# Designing a minibinder against aspartate 1-decarboxylase

The binder covers a stretch of β-sheet on bacterial aspartate 1-decarboxylase, where hydrophobic side chains lie alongside charged ones. The site also takes in a short loop and the strand near the target's N-terminus.

Target sequence: MIVRLLKSKLHRARVTGGDVNYEGSLTISSDLMEAVGILPYEKVLVGNMANGERFETYAIPGARGKGEIVLNGGAALLGKKGDLVTIMTFADLPAKEAASHEPRKATLQEGNRLPRG

Starting binder sequence: GDIYEILKNKDYSDEVEEAAEQLVFVKDEYEDEIKKFQKEYPGLSYYDILILVALSMSEEEKEKAKELYKKEMLEKYGVILR

Structure prediction before any mutation:
């Protein structure tokens, strides 16, 4: 039996830009993706606390260390620069592996910086 | 204390912030509460309104909201939250 569990979560990510003219996606600085195990082109679920929108898209890596969170294409219609969002990914795992599975999570600080610890 | 001071200083717990995030995913179930606070505080951001809804909840109400969130995540996205 396969179950779907939370894999990665970025708490309190702040949108840094929008680009309606790009293909629909979510740009995330590569260091942030690596910190919580979000893979390039992985499906993400986004909740936008600024407007209550919820949507799915895919992640593309942005510049390392720049704190980028950019809503591209259709996603740029669902939020704007300054919005606070939660970003999640999920893993499909055998149920017998569920008890040992631990999600990788980070709460971002000002400038979308990772906490020091 | 003054609601505006509480929001300005972020004088609320991590549990309240978590409840507010969860409310994004179950906002339809809390539409009346959200609209009530939006009318009462028309200058506040949507996030601050969600914080107010979460602050107004008892521990029992927050637990119910968490169970609704888990149910929504399972039903809509197939995700089991523990």
């Amino acid at each position: 039996m396969i179950v779907r569990l939370l894999k990665s979560k970025l708490h309190r990510a702040r949108v840094t830009g929008g680009d309606v003219n790009y293909e629909g996606s979510l740009t995330i600085s590569s260091d942030l993706m690596e910190a919580v195990g979000i893979l390039p082109y992985e499906k993400v679920l986004v909740g936008n606390m600024a407007n209550g929108e919820r949507f799915e898209t895919y992640a593309i890596p942005g510049a390392r260390g720049k704190g980028e969170i950019v809503l591209n294409g259709g996603a740029a219609l669902l939020g704007k620069k300054g919005d606070l969002v939660t970003i999640m990914t999920f893993a499909d795992l055998p149920a017998k592996e569920a008890a040992s599975h631990e999600p990788r999570k980070a709460t971002l600080q000002e400038g979308n910086r990772l906490p020091r610890g | 204390g003054d609601i505006y001071e509480i929001l300005k200083n972020k004088d609320y717990s991590d549990e309240v912030e978590e409840a507010a995030e969860q409310l994004v995913f179950v906002k339809d179930e809390y539409e009346d509460e959200i609209k009530k606070f939006q009318k009462e505080y028309p200058g506040l951001s949507y996030y601050d309104i969600l914080i107010l809804v979460a602050l107004s909840m008892s521990e029992e109400e927050k637990e119910k909201a968490k169970e609704l969130y888990k149910k929504e995540m399972l039903e809509k996205y197939g995700v089991i939250l523990r």

At the start, the binder's helix 2 lies across the sheet, helix 3 meets the loop, and helix 4 leads into a tail that runs along the N-terminal strand. All structures here are computed, so every effect on binding is a prediction rather than a measurement.

## The central sheet and the binder's tail

Trial 1. What do F25Q and R82Y do to the starting design?

Prediction: The variant is far less likely to bind, by the model, and has no reliable placement. Binder Phe25 had rested on target Leu45, Gly47, Arg54 and Met88, while binder Arg82 hydrogen-bonded to the backbone of target Ala98 and His101. Polar glutamine probably suits that largely hydrophobic patch poorly, but either substitution could be responsible.

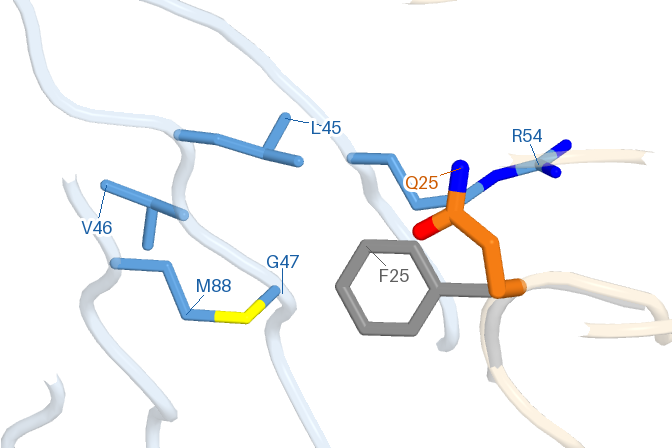
F25Q is shown with the old side chain in gray, the new one in orange, and target Leu45, Gly47, Arg54 and Met88 in blue. In every panel, a dashed line is a polar contact in that particular model; the discussion ignores those that don't recur across predictions.

Trial 2. How does the starting design respond to F25W alone?

Prediction: It is expected to be a stronger binder, and becomes the running best. Binder Trp25 keeps the phenylalanine's contacts, including a backbone hydrogen bond to target Arg54, and also reaches target Val46. The larger ring plausibly covers the sheet better, outweighing losses such as the salt bridge from binder Glu72 to target Arg54.

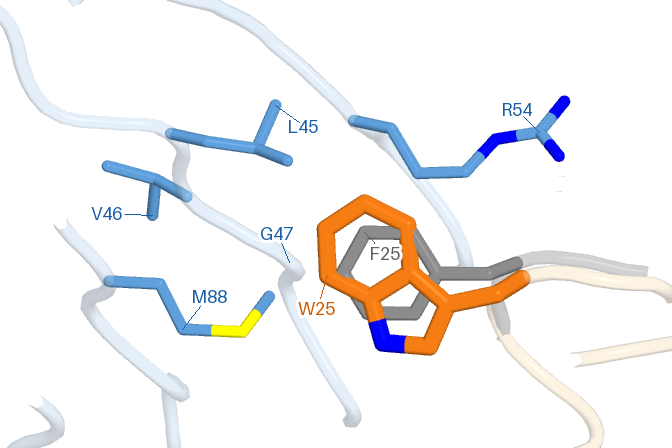
F25W is shown with target Leu45, Val46, Gly47, Arg54 and Met88.

Trial 3. With Trp25 carried forward, what follows from M73W and R82V?

Prediction: Binding becomes much less likely, by the model. Binder Met73 had touched target Phe90, and valine cannot make the side-chain hydrogen bonds of binder Arg82. No dependable complex emerges, so added bulk cannot be separated from lost bonds.

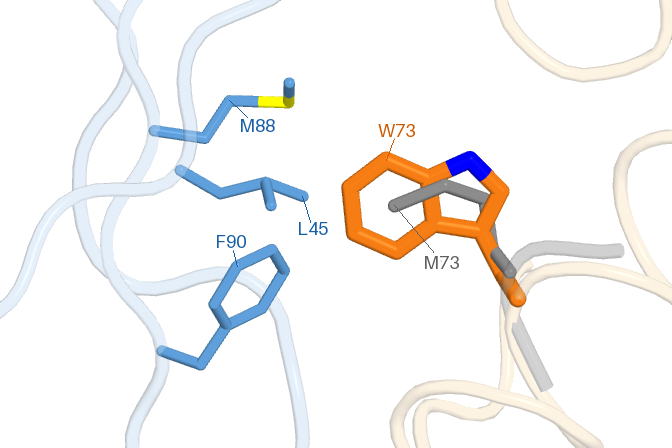
M73W appears beside target Leu45, Met88 and Phe90.

Trial 4. What about W25S together with R82F?

Prediction: A far weaker binder is expected, with no convincing bound position. Serine is too small to cover the patch from target Leu45 to Met88, a likely cause, although the side-chain hydrogen bonds of binder Arg82 are removed too.

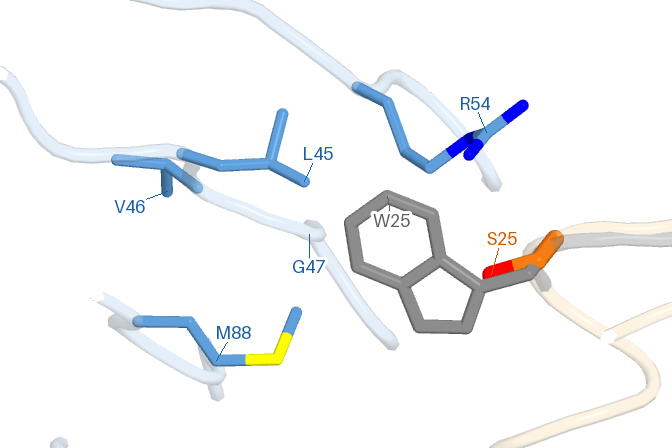
W25S is drawn against target Leu45, Val46, Gly47, Arg54 and Met88.

## Around the target's loop

Trial 5. Y46F removes a hydroxyl from helix 3. What is the effect?

Prediction: The variant is about as likely to bind, by the model, and the running best keeps Tyr46. Either ring lies against target Ala50, Asn51 and Gly52, which suggests that the hydroxyl adds little.

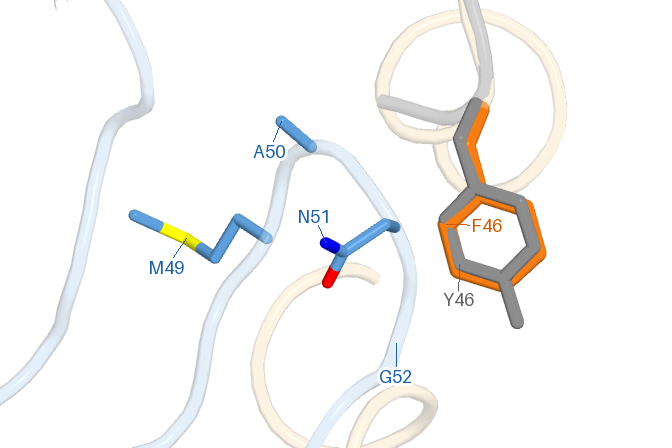
Y46F is shown with target Met49, Ala50, Asn51 and Gly52.

Trial 6. How do V24M in helix 2 and L81F in the tail fare?

Prediction: This design is expected to be a stronger binder, and both substitutions are carried forward. Binder Met24 keeps valine's contacts with target Met49 and Gly52 but trades Arg54 for Gly47. Binder Phe81 reaches target Leu6, where leucine had no lasting contact.

Target Arg54 also gains a salt bridge with binder Glu72 and a hydrogen bond with binder Tyr77, and no longer sits near the like charge of binder Lys27. Better packing and better partners for this arginine may both help, but neither substitution is tested alone.

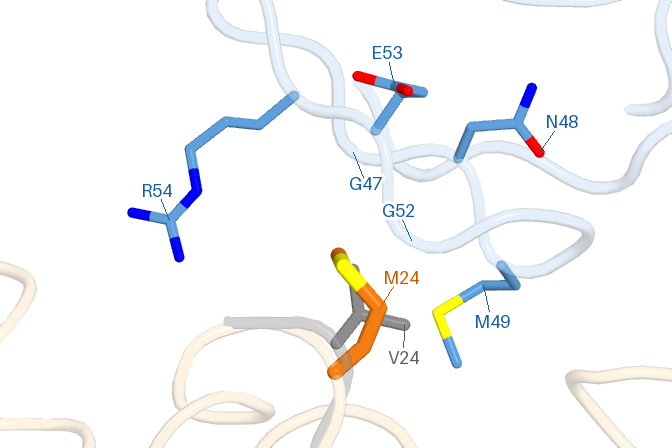
V24M appears among target Gly47, Met49, Gly52 and Arg54.

Trial 7. What does Y46F do in this new running best?

Prediction: The binder is expected to be neither appreciably stronger nor weaker, so Tyr46 stays. The ring again meets target Ala50, Asn51 and Gly52 with or without its hydroxyl.

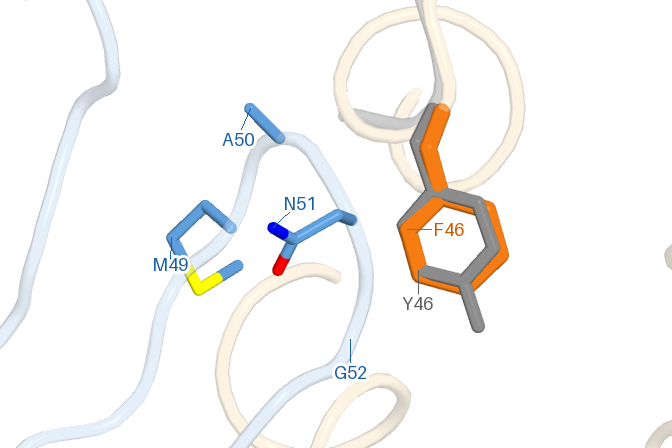
Y46F is drawn beside target Met49, Ala50, Asn51 and Gly52.

Trial 8. What happens with M24I and L50I?

Prediction: The pair is expected to give a weaker binder. Binder Ile24 touches target Arg54 instead of Gly47, and that arginine loses its bonds to binder Glu72 and Tyr77. Binder Leu50 had grazed target Met49, whereas Ile50 makes no stable contact, and the backbone hydrogen bond between binder Tyr47 and target Met49 disappears. Isoleucine, β-branched like valine, may lack methionine's reach, though L50I could contribute.

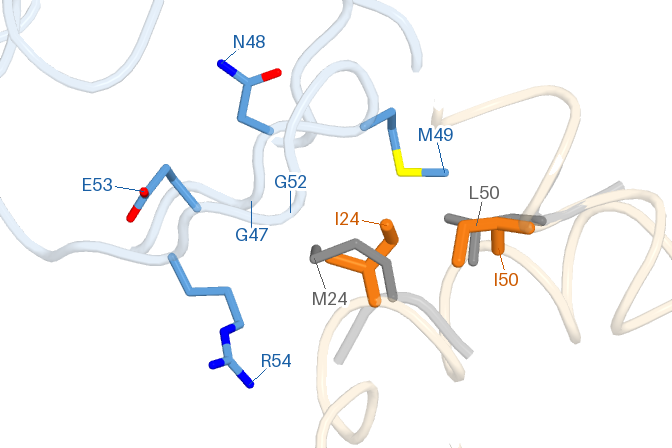
M24I and L50I are shown with target Gly47, Met49, Gly52 and Arg54.

## The surfaces facing helices 2 and 4

Trial 9. E21R reverses a charge on helix 2. What results?

Prediction: By the model, the design is far less likely to bind, and it cannot be placed with confidence. Binder Glu21 had formed a salt bridge with target Lys9, hydrogen-bonded to Thr86 and leaned on Met49. Arginine brings extra length and a positive charge toward that lysine, so repulsion or crowding is a reasonable inference.

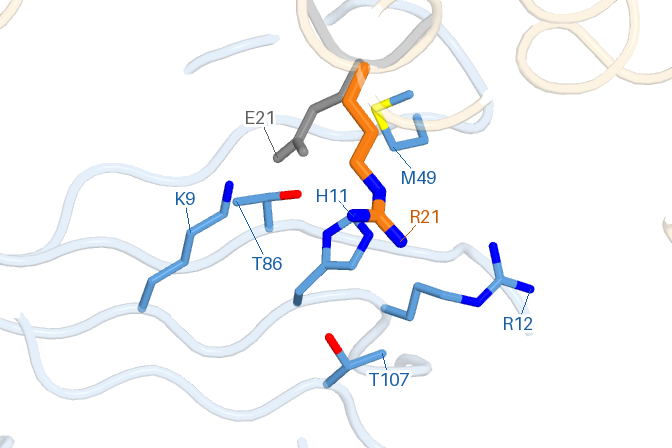
E21R is laid onto the earlier design's pose, near target Lys9, His11, Arg12, Met49 and Thr86.

Trial 10. How does Y77R, in helix 4, compare with the running best?

Prediction: It is expected to be a weaker binder. Binder Arg77 retains the backbone hydrogen bond to target Arg4 and the contact with Leu45, and forms a salt bridge with target Glu56. However, tyrosine's hydrogen bond to target Arg54 is gone. The new ion pair apparently does not repay the loss of that bond and the aromatic ring.

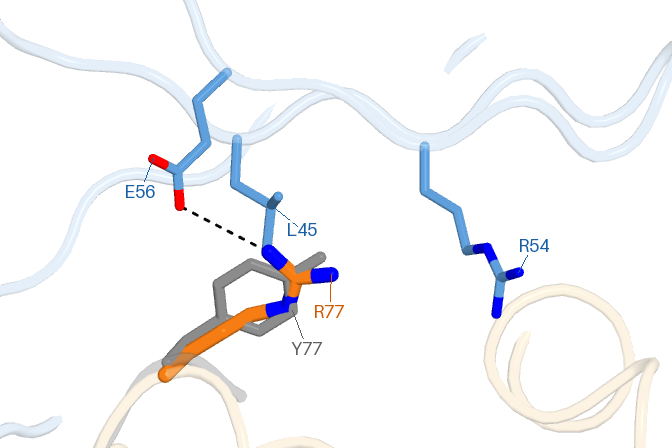
Y77R appears with target Leu45, Arg54 and Glu56.

Trial 11. What comes of combining E21Y and V79W?

Prediction: The combination is much less likely to bind, by the model, and yields no trustworthy arrangement. Tyrosine cannot replace the salt bridge to target Lys9, and tryptophan may be too large where binder Val79 nestled among target Arg4, Leu5 and Phe90. Either could account for the result.

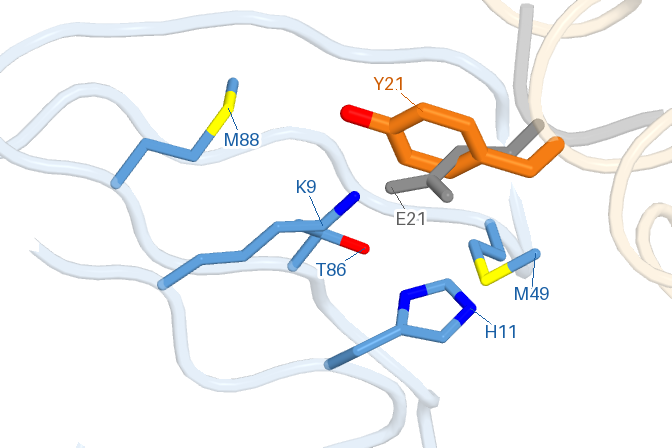
E21Y is drawn with target Lys9, His11, Met49, Thr86 and Met88.

Trial 12. And if E21S is paired with R82F?

Prediction: A weaker binder is expected. Binder Ser21 only brushes target Lys9 and His11, giving up glutamate's salt bridge and hydrogen bond. Binder Phe82 lies against target Leu5 and Ala98 in place of arginine's hydrogen bonds, while binder Ile80 loses touch with that leucine. The new packing seems insufficient to offset these losses.

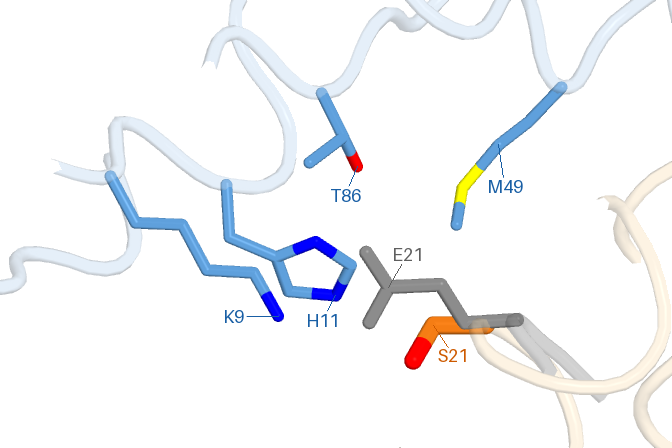
E21S is shown near target Lys9, His11, Met49 and Thr86.

Trial 13. E21D keeps the charge and shortens the side chain. What is the outcome?

Prediction: The variant is less likely to bind, by the model. Binder Asp21 preserves the interactions with target Lys9, Met49 and Thr86 and adds contact with His11, so the contacts do not explain the decline. Glutamate's length may allow better geometry.

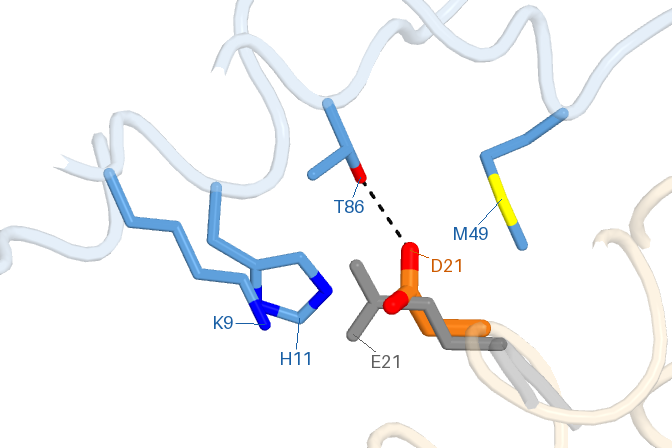
E21D appears beside target Lys9, His11, Met49 and Thr86.

Trial 14. What do M24V and A65V do together?

Prediction: The result is expected to be a weaker binder. Binder Val24 exchanges target Gly47 for Arg54, which again loses its bonds to binder Glu72 and Tyr77 and lies near binder Lys27. Binder position 65 has no persistent target contact before or after. The resemblance to trial 8 points toward position 24, without isolating it.

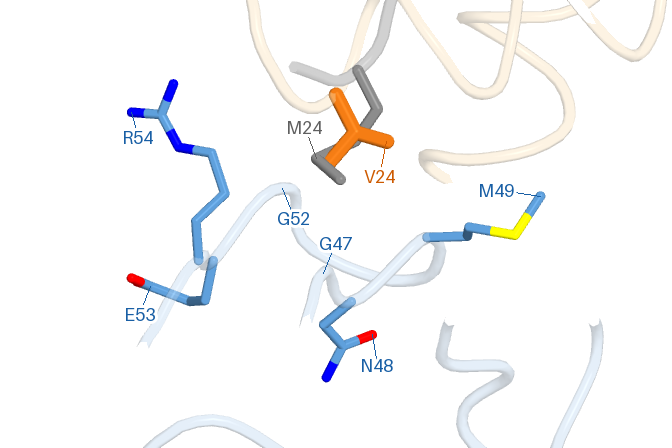
M24V is drawn among target Gly47, Met49, Gly52 and Arg54.

Trial 15. How does the running best respond to E17Y and M73W?

Prediction: It becomes far less likely to bind, by the model. Binder Tyr17 touches target Arg12 but forfeits glutamate's salt bridge to it. Binder Trp73 presses on target Leu45, Met88 and Phe90, which methionine only skimmed, and binder Tyr77 loses its hydrogen bond to target Arg54. The lost charge, the added bulk or both may be responsible.

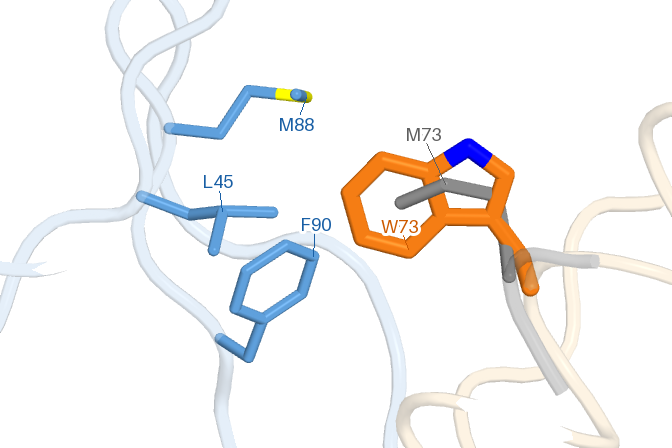
M73W is shown with target Leu45, Met88 and Phe90.

## The Arg12 edge, the N-terminal strand and the sheet between

Trial 16. What is the effect of E17D with K64E?

Prediction: This design is expected to be a stronger binder and takes over as the running best. Binder Asp17 keeps the salt bridge to target Arg12 and adds a hydrogen bond to target His11. Binder Tyr47 and Glu21 also engage that histidine, although Glu21 loses its bond to target Thr86. The network around the histidine is a plausible cause. Binder position 64 makes no sustained contact either way, but its charge reversal could act indirectly.

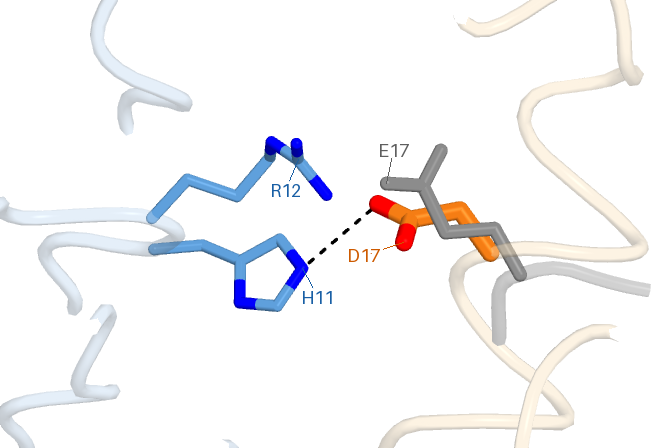
E17D appears with target His11 and Arg12.

Trial 17. With Asp17 and Glu64 in the binder, what follows from K10M and I80K?

Prediction: A much weaker binder is expected. Binder Lys80 keeps the backbone pairing with target Arg4 but loses isoleucine's hydrophobic contacts with target Val3 and Leu5, and binder Val79 also parts from that leucine. Binder Met10 removes both a like charge near target Arg12 and the contact with it. Lost packing along the strand is the likelier cause, though the two substitutions are not separated.

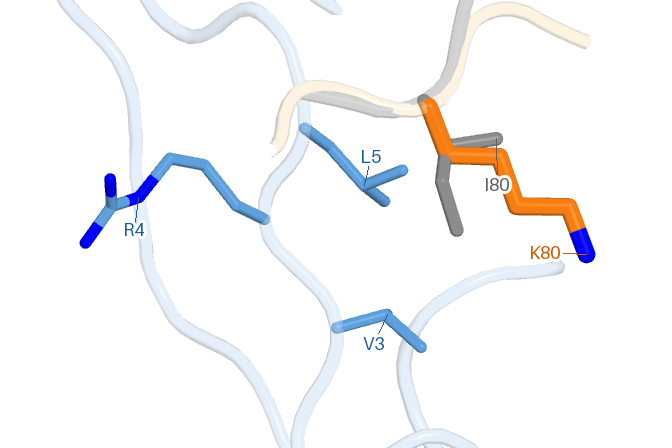
I80K is drawn beside target Val3, Arg4 and Leu5.

Trial 18. What happens when E21S accompanies W25D?

Prediction: By the model, binding is far less likely. Binder Asp25 forms a salt bridge with target Arg54, but binder Glu72 loses its own, and tryptophan's broad coverage of the sheet vanishes. Binder Ser21 gives up the salt bridge to target Lys9. An ion pair seems a poor replacement for the ring, though both substitutions may contribute.

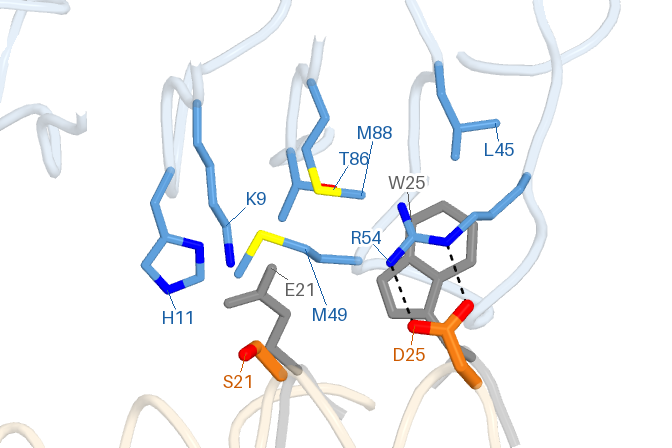
W25D and E21S are shown with target Lys9, His11, Leu45, Met49, Arg54 and Met88.

## The whole interface

The overall best is the design from trial 16, carrying E17D, V24M, F25W, K64E and L81F. It is expected to be a far stronger binder than the starting design, and its interface is modelled with confidence.

Final binder sequence: GDIYEILKNKDYSDEVDEAAEQLMWVKDEYEDEIKKFQKEYPGLSYYDILILVALSMSEEEKEEAKELYKKEMLEKYGVIFR

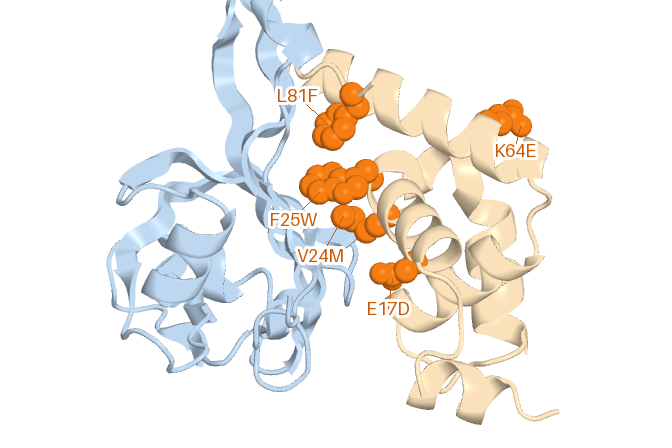
The final complex shows the target in pale blue and the binder in pale orange, with side chains that differ from the start as orange spheres.

At the center, the predictions favor a large aromatic at binder position 25, covering target Leu45, Val46, Gly47, Arg54 and Met88. Tryptophan there is the only improvement traced to a single substitution. Next door, designs with flexible Met24 fare better than those with valine or isoleucine, perhaps because it leaves target Arg54 free to pair with binder Glu72 and Tyr77. Tyrosine is preferred to arginine at position 77.

Facing target Lys9, His11 and Arg12, the predictions favor acids: glutamate at binder position 21, where even aspartate falls short, and aspartate at 17, tested only alongside Glu64. Binder Tyr47 joins this network but is never varied. Against the target's loop, tyrosine and phenylalanine serve about equally at binder position 46.

Along the target's N-terminal strand, the favored binder combines backbone pairing with hydrophobic Val79, Ile80 and Phe81, followed by hydrogen-bonding Arg82. Every replacement of that arginine fares worse, though always in company with another substitution.

The clearest thing to avoid is arginine at binder position 21. On the evidence of paired substitutions, the predictions also disfavor small or polar residues at 25, tryptophan at 73 or 79, tyrosine at 17 and lysine at 80.